Q: How does a small binder grip a surface where aromatic and aliphatic side chains lie among arginines? It has to cover the greasy patches while accommodating the charges beside them. The target here is a helix-turn-helix domain-containing protein from a Nitrososphaeria archaeon, and the binder is a 92-residue minibinder.

Target sequence: MQLPSEIEARYVLPALRALVAKKLVLEKGYTQEKAAKAVGVTQAAISNYIRGVRGFRTYWENNPIVLKYVDKIVELIVSKSDPKEITKEFNQMLTELRRAGVLCRLHRNVEPFVDTSECNICFE

Starting binder sequence: SSREEDLEEILEEAMERIEEEGATSFEEILNVAASTIGYFLAAVNDKYVIDYKEMMALRDRIIEKKEKEYPDMTDPEEMTRFILNELMDHFQ

This is the structural model for those sequences.
């Protein structure tokens, strides 16, 4: 069984960073190169995310918690705010997603061959 | 969206993950493919939670079918495509 932090690192954070970068490009006039540097992702990741074909690539943008924090993070980047403030918003977003049960539901579905029926770790 | 479009999207994601994790055996690839479909199912229905016992039974059937019908299949993309078709048939 993967740790909650491993699930976040593998499935959640890359997608959330790519979504921030997508909004920088599409809404704030950033080039993909500038957005990639601002968020710490590759240009390929941004291009794939902007293509927005199916659920993997649009999954997170329909979540109201994600939209609230991503919009705030975009504004912090554009205003050239302290990087520590951006980090705090990412951490708070993850905290709210955990509290809403989003991480635990995702964890169960991405580890289908692990018996999680009596495990409470993902709900904390 | 069509089944073929869903298959290709899931396959693309699974192959990226397989490369990242260094998965090479059929069972390792099956784990990655099942994880990828689990993510897809969560994305299209945010209340969906996969059933562990159902998935273990499906895993065993897929392994048995591969061994009986396709014992010489060793290419990772072929194995992934085979697994995804079996899983998608199950989930419709």
């Amino acid at each position: 069984m993967q740790l909650p932090s491993e699930i976040e690192a593998r499935y959640v954070l890359p997608a959330l960073r790519a979504l921030v970068a997508k909004k920088l490009v599409l809404e704030k006039g950033y080039t993909q190169e500038k957005a990639a540097k601002a968020v710490g992702v590759t240009q390929a990741a941004i291009s794939n995310y902007i293509r927005g074909v199916r659920g993997f690539r649009t999954y997170w943008e329909n979540n109201p918690i994600v939209l609230k924090y991503v919009d705030k993070i975009v504004e912090l980047i554009v205003s050239k705010s302290d990087p520590k403030e951006i980090t705090k918003e990412f951490n708070q977003m993850l905290t709210e997603l955990r509290r809403a049960g989003v991480l635990c539901r995702l964890h169960r579905n991405v580890e289908p061959f692990v018996d999680t029926s009596e495990c409470n770790i993902c709900f904390e | 969206s069509s089944r073929e479009e869903d298959l290709e999207e899931i396959l693309e994601e699974a192959m990226e993950r397989i490369e990242e994790e260094g998965a090479t055996s059929f069972e390792e690839i099956l784990n990655v493919a099942a994880s990828t479909i689990g993510y897809f199912l969560a994305a299209v229905n945010d209340k969906y939670v996969i059933d562990y016992k159902e998935m273990m039974a499906l895993r065993d059937r897929i392994i048995e079918k591969k061994e009986k019908e396709y014992p010489d299949m060793t290419d990772p993309e072929e194995m992934t495509r085979f697994i995804l078709n079996e899983l998608m048939d199950h989930f419709q």

A: Each effect reflects how a model rates the interface, so structures and outcomes alike are computed, not measured. At the start, binder helix 1 lies by the target's R10, R54 and F56. Helix 2 sets Y39 among the target's Y11, F56, Y59, L106 and V110, the following loop hydrogen-bonds to target N109, and helices 2 and 3 gather around target F113. Each variant is made from, and compared with, the best design so far, called the template.

Q: What does T36I+V49Q do?

A: The pair is predicted to be tolerated, with no real change. In binder helix 2, T36 only grazes target F56, and isoleucine finds no lasting partner. In the loop, glutamine keeps valine's contact with target R105 but gives up R108. The starting design remains the template.

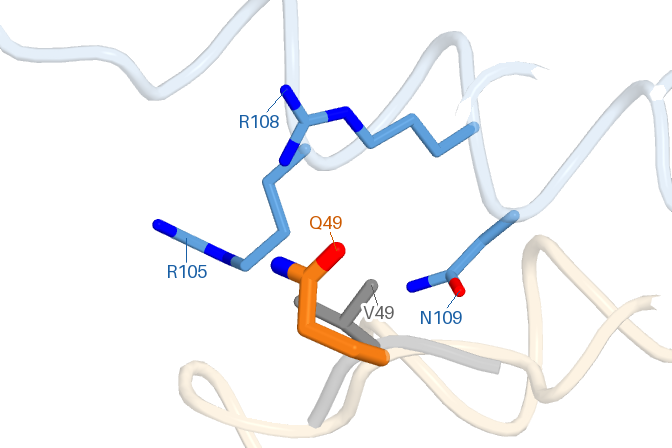
V49Q near target R105, R108 and N109, with the old side chain gray, the new one orange and target residues blue. Here and below, any dashes link polar atoms that lie close in one sampled model; the discussion ignores those that don't recur across predictions.

Q: And S1Q, at the binder's N terminus?

A: Predicted binding stays about the same. Serine and glutamine both merely brush target R54, so this end of the chain probably contributes little. The edit is not kept.

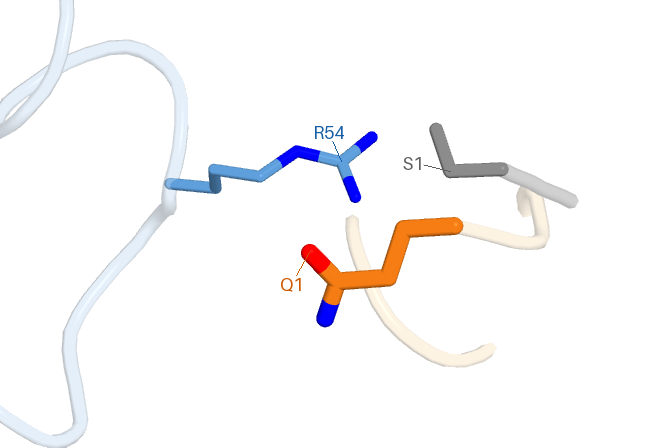
S1Q beside target R54.

Q: How does N31H in helix 2 fare?

A: It is predicted to be tolerated, without a gain. Histidine rests against target F113, which asparagine hardly reaches, while binder S35 loses its hydrogen bond to target Y11. The two changes may offset each other, and the template stands.

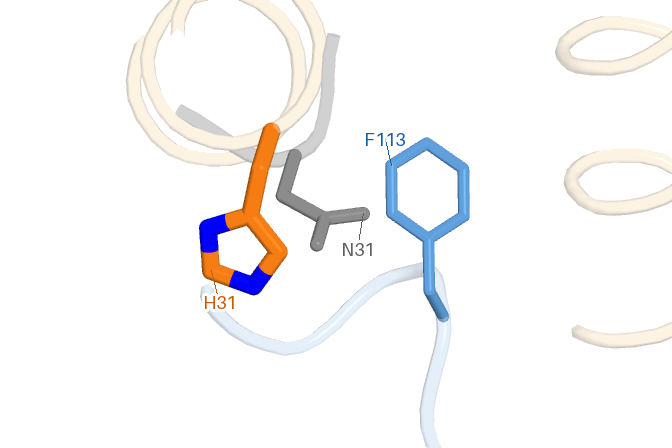
N31H beside target F113.

Q: What about E13D+G38E?

A: Together they are predicted to weaken binding. In the template, E13 of helix 1 lies against target F56, and G38 of helix 2 just reaches target N109. The variant cannot be placed reliably, so its contacts offer no explanation. Glutamate may be hard to fit where glycine was, but neither edit can be blamed alone, and both are dropped.

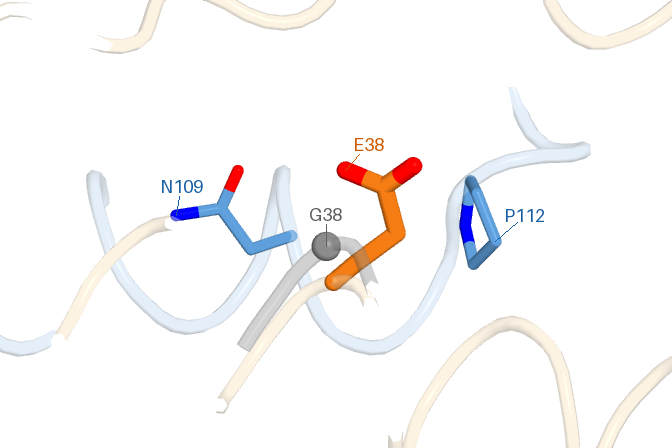
G38E with target N109 and P112.

Q: What happens with A42F, also in helix 2?

A: It is predicted to strengthen binding greatly. Alanine touches only target N109, whereas phenylalanine also reaches Y59, R105 and L106. The ring probably fills space that a methyl group leaves open, burying itself between an aromatic ring, a leucine and the hydrocarbon stem of an arginine. Nearby, binder D46 gains a contact with target Y59 as binder A43 loses one. This variant becomes the template.

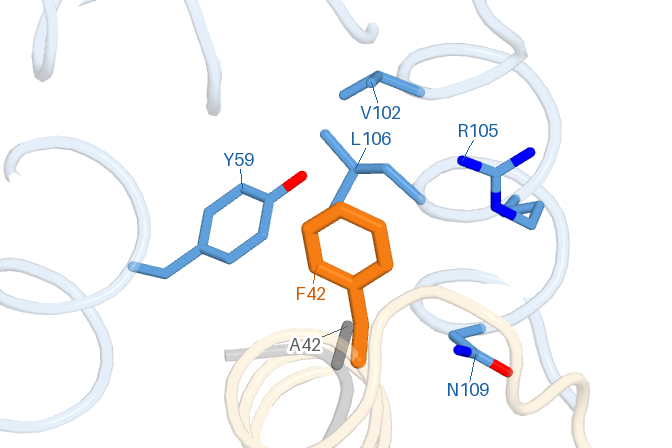
A42F among target Y59, V102, R105, L106 and N109.

Q: What does Y48I+I50T do in the loop after helix 2?

A: The edits are predicted to be tolerated but bring no advantage. Both original residues hydrogen-bond through their backbones to target N109, and I50 also leans on N109 and P112. Afterwards, I48 meets target R105 and T50 only skims target R108. New backbone hydrogen bonds, from binder K47 to target N109 and from binder A43 to target Y59, may compensate. Neither edit is retained.

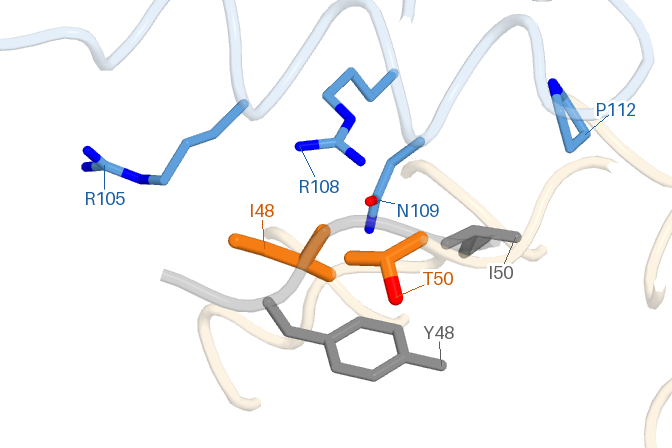
Y48I+I50T with target R105, R108, N109 and P112.

Q: And I10L+I50V?

A: This combination is predicted to be advantageous. In helix 1, I10 scarcely reaches target V53, while leucine settles against target F56. Binder E9 gains contact with target G55 and a hydrogen bond to the F56 backbone, and binder E13 forms a salt bridge with target R57. In the loop, valine preserves isoleucine's contacts with target N109 and P112. That suggests a better seated helix 1, although neither edit is tested alone. Both join A42F in the template.

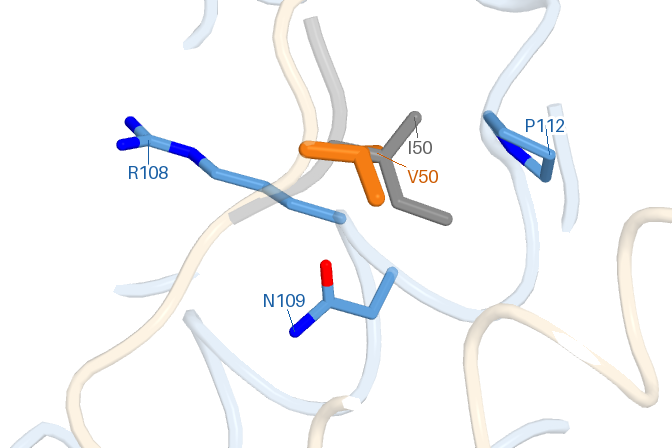
I50V with target R108, N109 and P112.

Q: How does A34I+F40Y in helix 2 turn out?

A: It is predicted to be severely damaging. I34 adds target P112 to alanine's contact with F113, and Y40 stays on target F56 as phenylalanine did, so the local contacts do not explain the drop. Elsewhere, binder L30 leaves target F113 and binder E9 loses its hold on target G55 and the F56 backbone. Added bulk at either position may shift the helices. The template is unchanged.

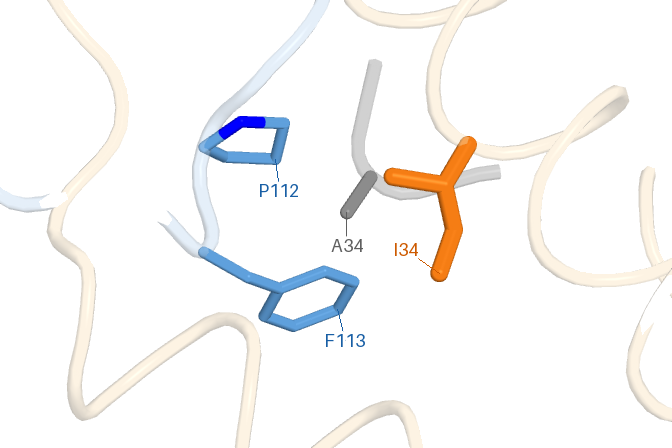
A34I beside target P112 and F113.

Q: What about A43E, near the end of that helix?

A: The edit is predicted to weaken binding. Glutamate makes a salt bridge with target R57 but gives up alanine's packing against target F56 and Y59, and binder E9 comes away from target G55 and F56. A charge beside these rings probably costs more in packing and lost hydration than the ion pair repays. Alanine stays.

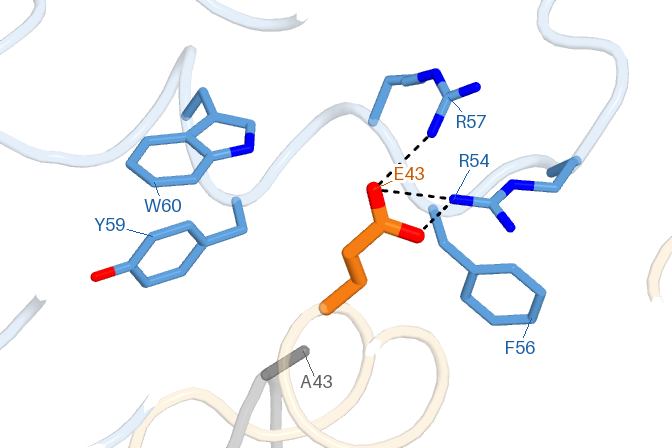
A43E with target R54, F56, R57, Y59 and W60.

Q: What comes of Y39M+Y52N?

A: The pair is predicted to be damaging. In helix 2, methionine keeps tyrosine's contacts with target Y11 and F56 but loses L106, V110 and the hydrogen bond to W60. In helix 3, asparagine trades packing on target F113 and V114 for hydrogen bonds to the backbone of P112 and V114. Smaller side chains probably cover these patches less well, though the share of each edit is unknown. Both tyrosines remain in the template.

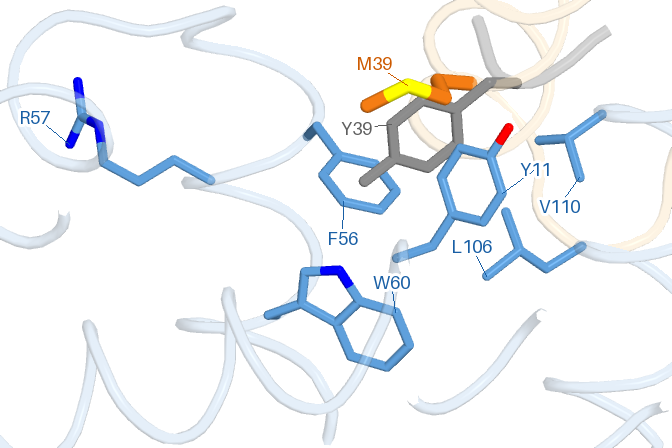
Y39M among target Y11, F56, W60, L106 and V110.

Q: Does V44I change anything?

A: Modelled binding is essentially unchanged. Neither valine nor isoleucine at this helix 2 position makes a persistent contact with the target, so the extra carbon appears to have nothing to cover. It is not carried forward.

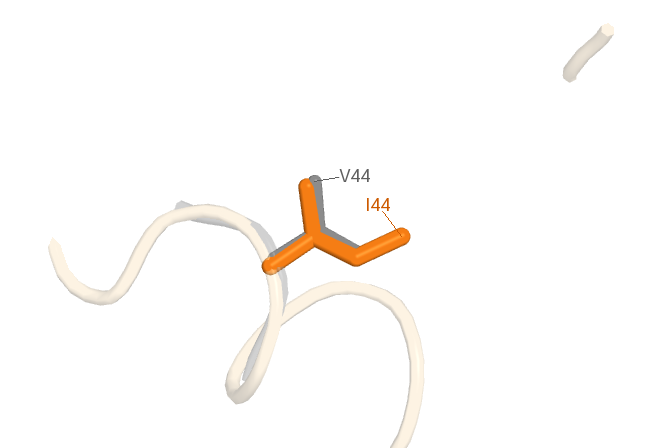
V44I, with no target residue near enough to draw.

Q: And F42W+A43M?

A: These edits are predicted to weaken binding sharply. Tryptophan retains all of phenylalanine's target partners and adds W60, while methionine keeps target F56 and exchanges Y59 for G55. Meanwhile binder L10 leaves target F56, and binder E9 loses its hydrogen bond to that residue's backbone. Two larger neighbours may crowd the site and displace helix 1, but their effects cannot be separated. The template keeps F42 and A43.

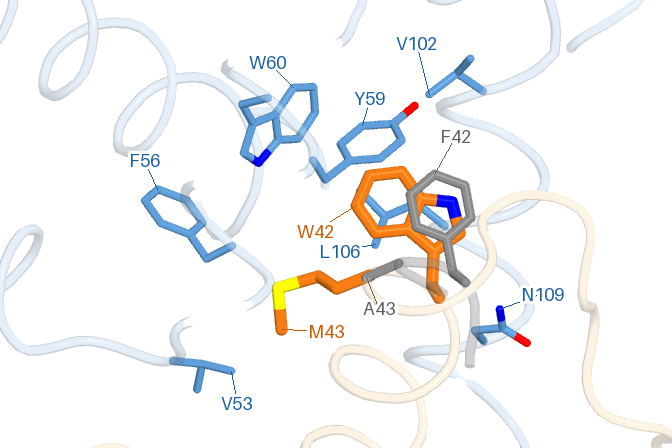
F42W+A43M among target F56, Y59, W60, V102, L106 and N109.

Q: What does E9Y do in helix 1?

A: It is predicted to be highly damaging. Glutamate hydrogen-bonds to the backbone of target G55 and F56, whereas tyrosine lies against target G52, V53 and F56 without those bonds. Binder L10 and E13 also lose target F56, and the salt bridge from E13 to target R57 disappears. A carboxylate is well suited to accepting hydrogen bonds from backbone amides, and this one probably positions the helix. E9 is kept.

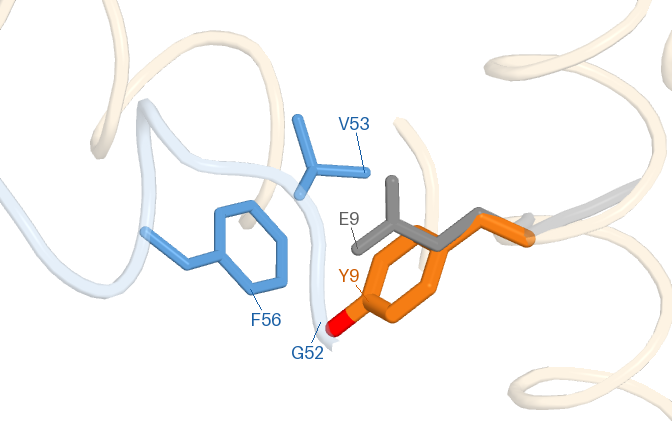
E9Y near target G52, V53 and F56, with the old binder laid onto the new pose.

Q: How about N31F+A34L in helix 2?

A: A large loss of binding is predicted. F31 reaches target Q2, P112 and F113, where asparagine only grazed F113, and L34 touches target P112 in place of alanine's F113. Helix 1 changes partners too, with binder E9 leaving target G55 and F56. Both variants that enlarge A34 fare badly, which suggests limited room there, although each carries a second edit. The pair is discarded.

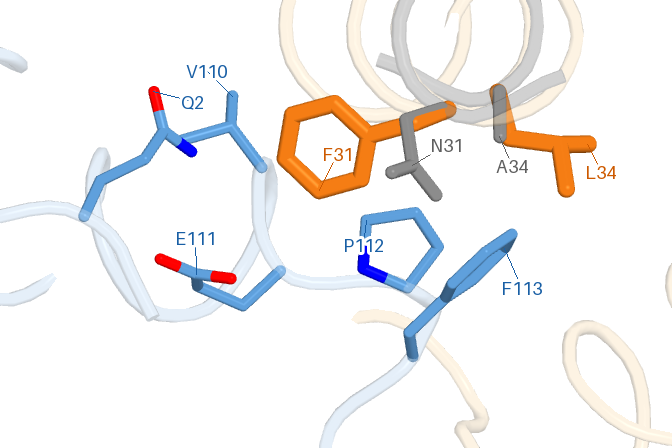
N31F+A34L near target Q2, P112 and F113, with the old binder laid onto the new pose.

Q: What is the effect of S35D?

A: It is predicted to weaken binding. This helix 2 serine hydrogen-bonds to target Y11 and the backbone of V110. Aspartate still touches V110 but makes neither bond, and binder E9 again loses target G55 and F56. A hydroxyl can donate a hydrogen bond to a backbone carbonyl and a carboxylate cannot, which may explain the preference. Serine stays.

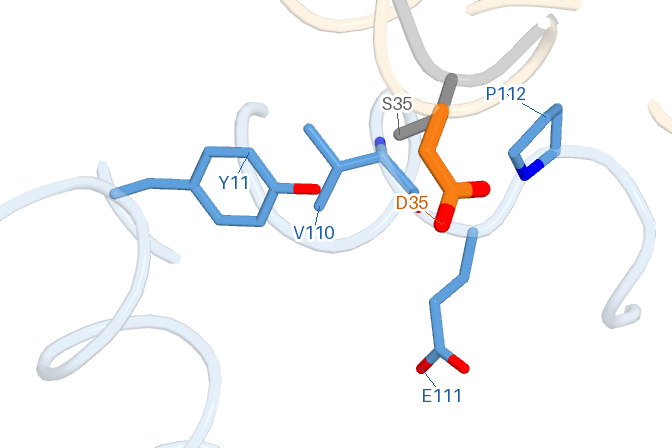
S35D with target Y11, V110, E111 and P112.

Q: And E20Y in helix 1?

A: The edit is predicted to be tolerated, with no benefit. Glutamate is only just within reach of target R10, and tyrosine has no stable target contact. Binder E9 loses its hydrogen bond to the backbone of target F56, so that bond alone seems dispensable. The template does not change.

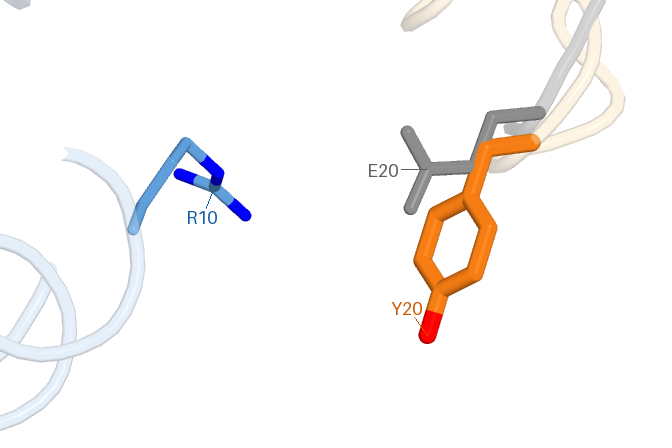
E20Y near target R10.

Q: Which design is best overall?

A: The one carrying I10L+A42F+I50V. It is predicted to bind far better than the starting design, and its interface is modelled with confidence.

Final binder sequence: SSREEDLEELLEEAMERIEEEGATSFEEILNVAASTIGYFLFAVNDKYVVDYKEMMALRDRIIEKKEKEYPDMTDPEEMTRFILNELMDHFQ

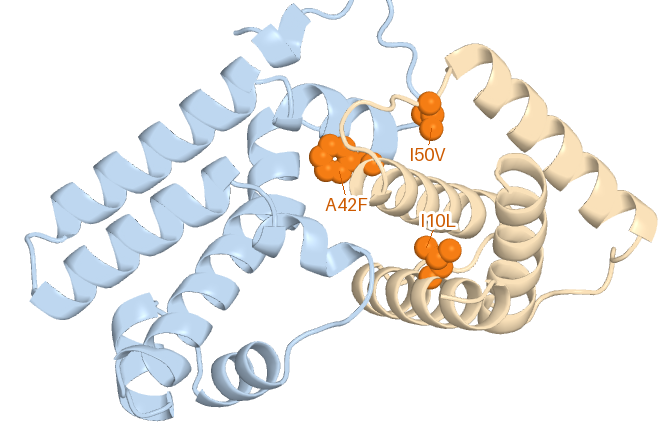
The whole final complex, with the target pale blue, the binder pale orange and the side chains of I10L+A42F+I50V as orange spheres.

Q: What does this target want from a binder?

A: Most clearly, the predictions favor phenylalanine at binder position 42, lodged among target Y59, V102, R105, L106 and N109. They also favor a carboxylate at position 9 for the backbone of target G55 and F56, a small hydroxyl at 35 for target Y11 and V110, and a small nonpolar side chain at 43. Less certainly, since the evidence comes from paired edits, they favor leucine at 10 against target F56, valine at 50, tyrosines at 39 and 52, and alanine at 34 beside target F113.

Binder positions 1, 20 and 44 accept the substitutions tried, and the loop has some freedom. The predictions argue against acidic residues at 35 or 43, tyrosine at 9, and extra bulk around 34 or at 42 and 43 together. A new contact or salt bridge is not expected to help when it displaces the packing and hydrogen bonds already in place.